# Reshaping a minibinder interface against LptH

The starting design is a 79-residue minibinder that lays a strand and a helix against the lipopolysaccharide export protein LptH of Pseudomonas aeruginosa. Nothing was assayed: all structures and effects on binding are a model's predictions.

Target sequence: LPSDREQPIRVQADSAELDDKQGVAVYRGDVVVTQGSTKLTGNTVTLKQDKNGDIEVVTSVGKPAYYEQKPAPDKDVTKAYGLTIQYFVTQNRVVLIDQAKVIQEGNTFEGEKIVYDTQRQIVNAGRATGSQVTSPRPRIDMVIQPKKKAQ

Starting binder: MLTFDEVWELVRRAAREVGVSRFSLERDDDGVFRLTIRRISEREERAIARALSSVLEIARRKGNRQEVWINGRLRLRAR

This is the structural model for those sequences.
Amino acid sequence: LPSDREQPIRVQADSAELDDKQGVAVYRGDVVVTQGSTKLTGNTVTLKQDKNGDIEVVTSVGKPAYYEQKPAPDKDVTKAYGLTIQYFVTQNRVVLIDQAKVIQEGNTFEGEKIVYDTQRQIVNAGRATGSQVTSPRPRIDMVIQPKKKAQ
Amino acid sequence: MLTFDEVWELVRRAAREVGVSRFSLERDDDGVFRLTIRRISEREERAIARALSSVLEIARRKGNRQEVWINGRLRLRAR
């Protein structure tokens, strides 16, 4: 929702550590980060701040990490999964890495890497280059985009 | 009781006011909040202990139990 950015950021976890000189906070233990309708979960979540103290990127690692957001009042919640999720807050971009899946308006997208534009609600799925080298060959399960219609 | 997020915010504010830049908070299985600060000077330790005394009292009045460990020693406890 557009108003999400005005809401406080809340973090639940079992532990947190902060290095304010580096602008890095690390949260561990069934981490849940919320801001309005935006929710990000994982086993370990790292928040990186810019020089002004604003959150620049939030990285979640889990089995899987999970992200959700209601993009508009008339839209369903968009749900996203990956072993690693990077939320670039000011860029309105979510990057899902390894076993990535997005469910948007009934459509399912899968792949090694998916980039979701949270403002334009655009899902870009593709092969990840430079992801974890745990698989010697790329595998992509691209679901054919089912909705391409005139209103 | 104050939640993890609420205690964390109070601690971060106190640390910023004193200039302590590195610290951690953990909630154990018994619900005790343990704040750990390492490698600070005696002057910094006295300053942060004063600031955290108020934080611990606020949290204690809400039912929280807390410990503050500074440079490897238990400095403050609220129950």

The binder's first strand and the loop before it pair with a target strand. Backbone hydrogen bonds join binder S21, F23, L25 and R27 to target D20, L18, A16 and D14, respectively. From the binder's first helix, F4 lies over target residues A13 to A16, while W8 rests against target A16, L18 and Y27 and hydrogen-bonds to that tyrosine.

Each variant is compared with the parent sequence, the best design so far, and its substitutions carry forward only if it ranks higher. Residues belong to the binder unless marked as the target's.

## The paired strand and the helix beside it

The first variant combines S21T and Q66M. Besides its backbone bond, S21 touches target K21; Q66, in the third strand, has no lasting target contact. The variant ranks higher and becomes the parent sequence. T21 keeps the serine's contacts and also leans on target D20, while M66 stays out of the interface. Threonine's branched side chain may steady the loop, though neither substitution is tested alone.

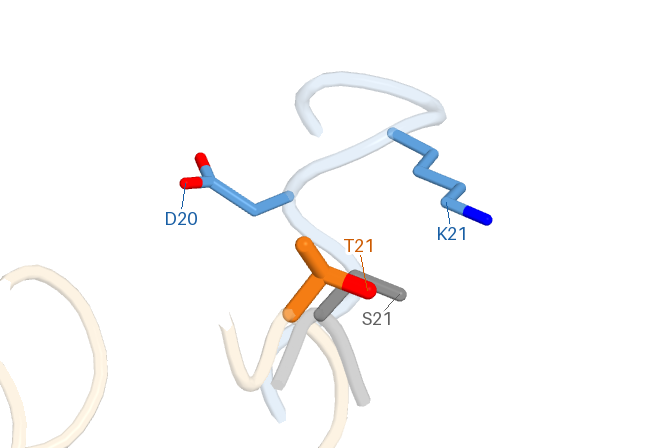
S21T beside target D20 and K21, with the old side chain gray, the new one orange and target residues blue. Dashes in these pictures mark polar contacts in a single prediction; the text follows the consensus of the predictions, so the two can differ.

Next come F23Y and L25S, both in the paired strand. F23 bonds to and nestles against target L18, and L25 pairs with target A16. This variant ranks far lower. It cannot be placed reliably on the target, so its contacts are unknown. Making both side chains more polar may disrupt the hydrophobic packing that holds the strand in position.

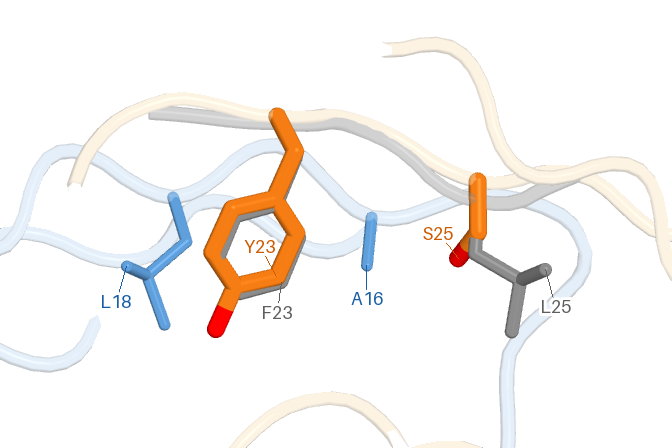
F23Y and L25S with target A16 and L18.

F4L shrinks the side chain covering target A13 to A16, and S24L replaces a serine touching target E17. Together they rank far lower, again with no dependable binding geometry. Losing the broad aromatic surface is a plausible cause, but the bulkier residue at 24 could also be responsible.

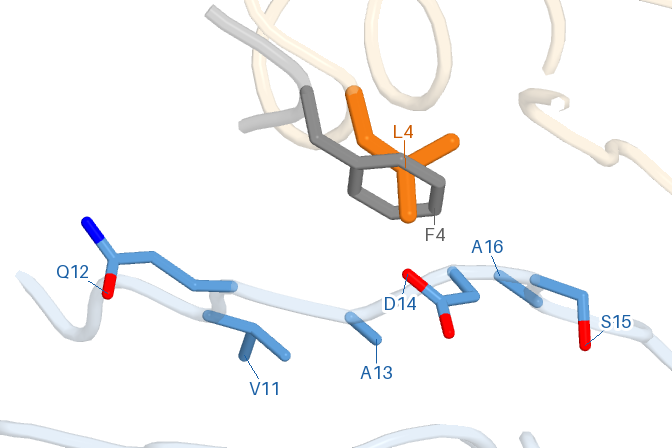
F4L beside target residues V11 to A16.

R12I changes a helix residue that only grazes target L18, and F23V trims the ring resting on the same leucine. The pair ranks higher and is carried forward. I12 and V23 both sit against target L18, and the backbone bond survives. R16 gains a salt bridge to target D20, while S24 loses touch with target E17. Compact hydrophobic residues probably suit the leucine and may let the helix settle.

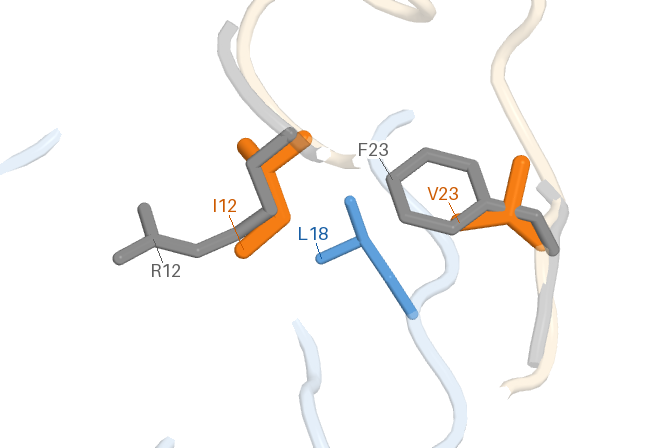
R12I and F23V around target L18.

R22K alters a strand residue that forms a salt bridge with target D19. It comes with L52F, in the second helix, where the leucine has no persistent target contact. The result ranks lower. K22 preserves the bridge, but D5 loses its own to target R10, even as D5 gains contact with target V11 and S24 with target E17. A larger residue at 52 might disturb the binder's fold and shift the interface indirectly.

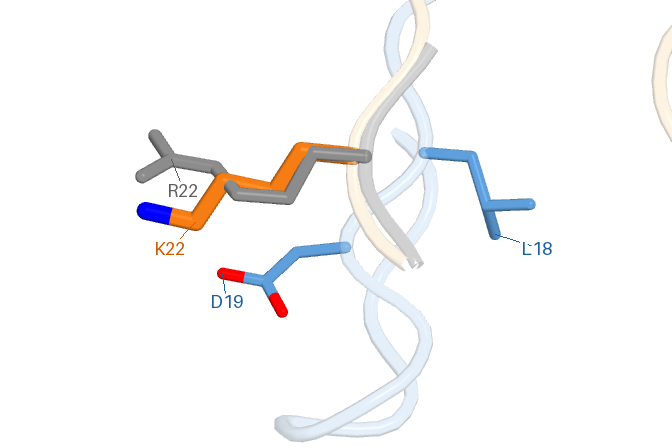
R22K near target L18 and D19.

## The two ends of the interface

Near the binder's N-terminus, T3D is paired with D5N. T3 makes no regular target contact, whereas D5 forms a salt bridge with target R10 and a hydrogen bond to the backbone of target V11. This variant ranks higher and takes over as parent sequence. D3 now hydrogen-bonds to target Q12. N5 gives up the bridge but keeps the hydrogen bond, and lies against target R10 and V11. The added polar contact and closer fit may both contribute.

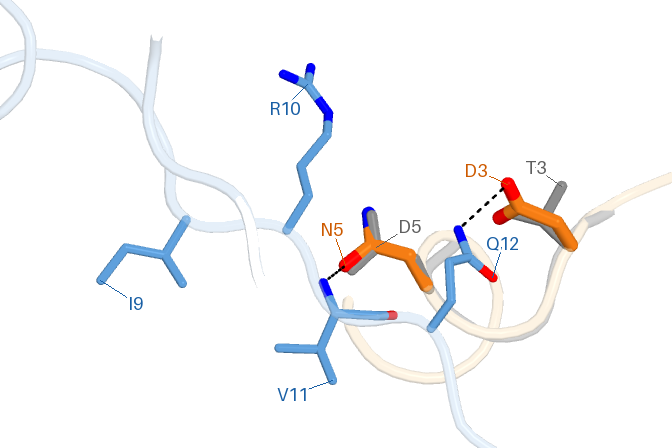
T3D and D5N with target I9, R10, V11 and Q12.

At the other end, I12V and V23F change residues flanking target L18, while T21Q changes the one touching target D20 and K21. The rank is about the same. All three replacements keep those contacts. Elsewhere, gains that include a salt bridge from D3 to target R10 accompany a lost contact between W8 and target E17. The leucine site seems to accept different hydrophobic combinations.

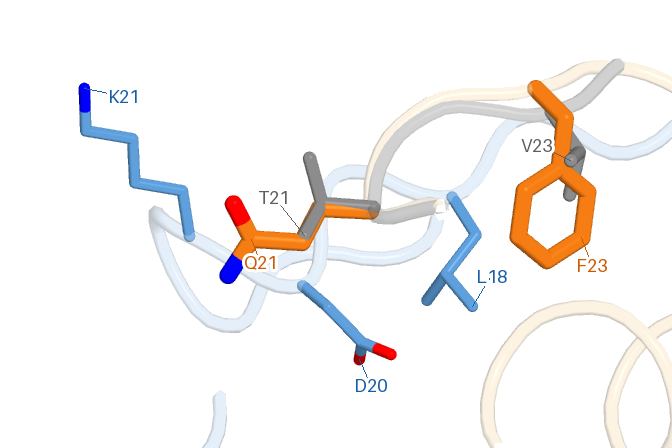
T21Q and V23F with target L18, D20 and K21.

R22K returns with R27K. R22 bridges to target D19, and R27 pairs with the backbone of target D14. The variant ranks level with the parent sequence. Both lysines preserve these interactions, although N5 no longer presses on target V11. Lysine thus appears acceptable at 22, which points to L52F as the likelier cause of the earlier drop.

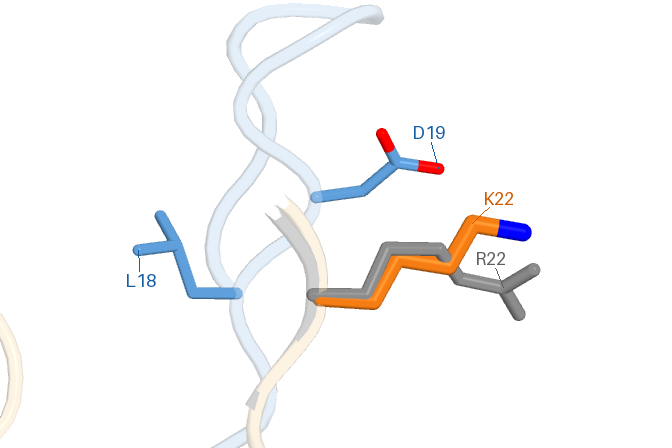
R22K beside target L18 and D19.

Another variant joins N5D, R22K and V23F, at positions contacting target R10 and V11, target D19 and target L18, respectively. Its rank is essentially unchanged. D5 and D3 both form salt bridges with target R10, F23 holds the valine's contacts, and S24 meets target E17, but K22 only brushes target L18 and D19. Gains and losses may cancel, and neither N5 nor V23 looks indispensable.

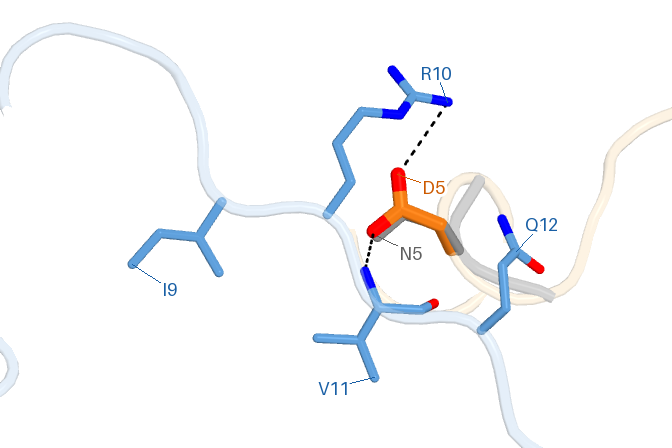
N5D with target I9, R10, V11 and Q12.

## Along the strand to the target's acidic turn

T21E, L25F and E26K are made together. T21 touches target D20 and K21, L25 pairs with target A16, and E26 lies against target S15. The ranking hardly moves. The backbone bonds persist, K26 still meets target S15, and S24 gains a hydrogen bond to target E17. However, E21 loses the threonine's packing, and I12 and V23 no longer press on target L18. Strand pairing may be what sustains this variant, and the contrast with L25S suggests that position 25 should stay hydrophobic.

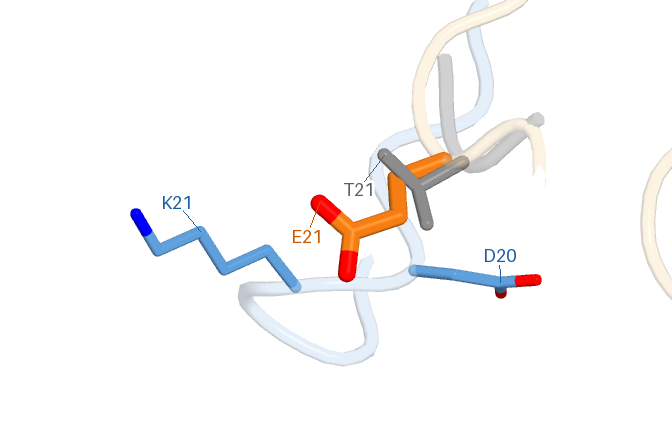
T21E beside target D20 and K21.

R16Y replaces the helix arginine that bridges to target D20, and E26W enlarges the residue next to target S15. This combination ranks lower. W26 still reaches the serine, but Y16 makes no stable target contact, and packing is lost between N5 and target V11 and between I12 and target L18. The missing salt bridge is a likely cause, though tryptophan's bulk may contribute.

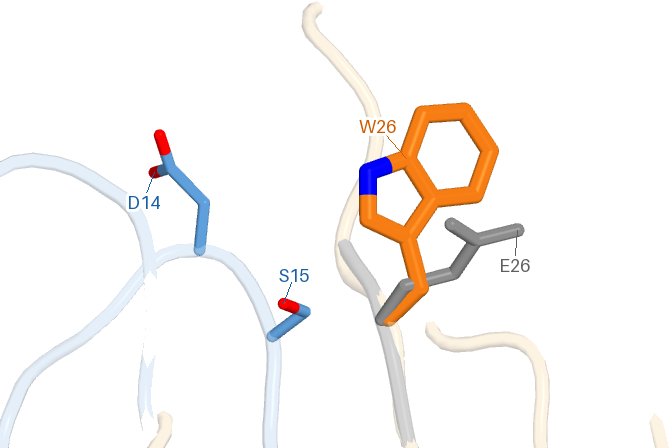
E26W with target D14 and S15.

With R22N and E26Y, the charged partner of target D19 becomes neutral and the neighbor of target S15 becomes aromatic. The variant ranks alongside the parent sequence. N22 hydrogen-bonds to target D19, perhaps compensating for the salt bridge, and Y26 stays on target S15. R27 gains a hydrogen bond to the backbone of target A13, while I12 slips off target L18. Tolerance of a ring at 26 casts more suspicion on R16Y in the preceding variant.

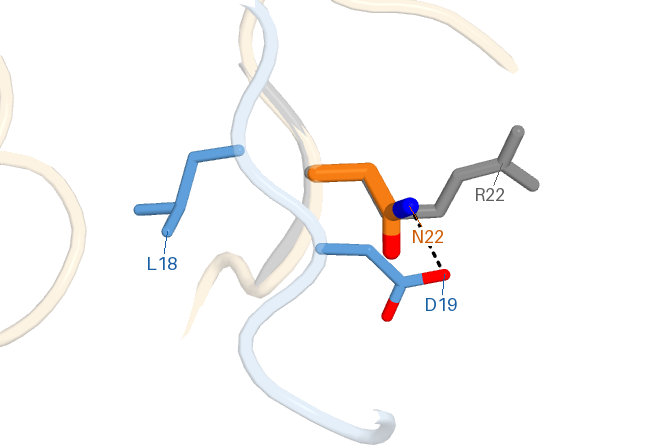
R22N near target L18 and D19.

R16K and T21Y both alter contacts with target D20: the arginine's salt bridge and the threonine's packing. No clear change in rank follows. K16 scarcely reaches that aspartate. Y21 keeps its backbone bond and lies against target D19 and K21, while R22 loses its bridge to target D19. The tyrosine's surface may offset the lost charge pairs, so neither bridge appears strictly required.

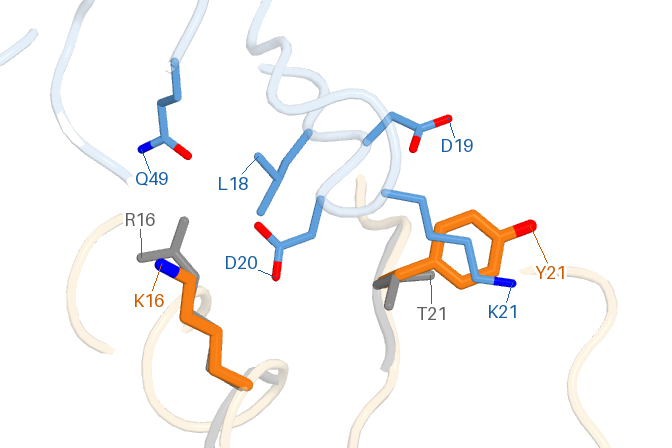
T21Y and R16K among target L18, D19, D20, K21 and Q49.

## The rim of the interface

E9Q and E17A remove negative charges from the first helix, and R27K accompanies them. E9 skims target I9, binder E17 has no sustained target contact, and R27 pairs with target D14. The variant ranks slightly higher, and all three substitutions are kept. The new residues behave much like the old, and N5 loses its packing against target V11, so contacts do not explain the gain. A less negative helix might better suit the acidic target strand.

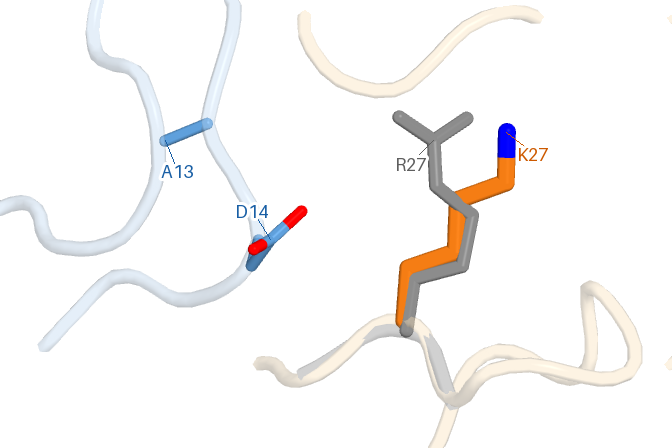
R27K beside target A13 and D14.

R22K, at the salt bridge to target D19, is combined with R75V, at a fourth-strand position that does not steadily engage the target. The rank stays about where it was. K22 maintains the bridge and V75 remains outside the interface, consistent with both substitutions being tolerated.

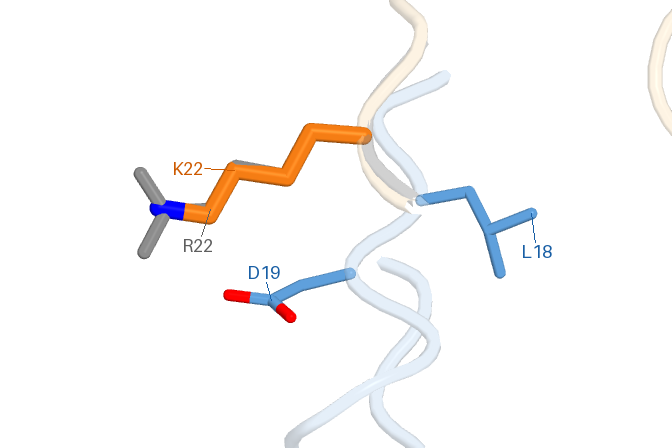
R22K with target L18 and D19.

## The interface as a whole

The best design carries T3D, D5N, E9Q, R12I, E17A, S21T, F23V, R27K and Q66M. It ranks far higher than the starting design, and its interface is predicted with confidence.

Final binder: MLDFNEVWQLVIRAARAVGVTRVSLEKDDDGVFRLTIRRISEREERAIARALSSVLEIARRKGNRMEVWINGRLRLRAR

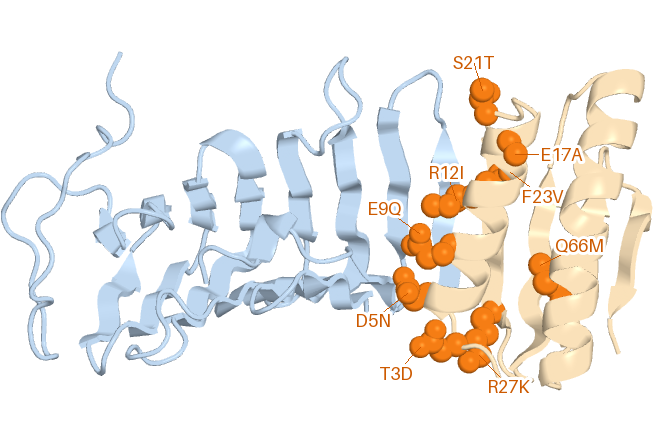
The final complex, with the target pale blue, the binder pale orange and side chains that differ from the start as orange spheres.

The predictions favor a binder that pairs its backbone with target D14, A16, L18 and D20 through positions 27, 25, 23 and 21, and covers that strand with a helix. Aromatic F4 and W8 provide broad contact, although W8 was never varied. Hydrophobic residues at 12 and 23 suit target L18, with valine or phenylalanine accepted at 23, and leucine or phenylalanine at 25.

Polar contacts frame this center. The favored design has aspartate at 3 for target Q12, asparagine at 5 for the backbone of target V11 (aspartate also serves), and arginine at 16 for target D20. Position 22 can meet target D19 with arginine, lysine or asparagine, while positions 21 and 26 accept varied side chains.

The cautions all come from paired substitutions and are therefore tentative. The predictions argue most strongly against making 23 and 25 more polar together, or shrinking F4 while enlarging S24. They also discourage extra bulk at 52 and a tyrosine in place of R16.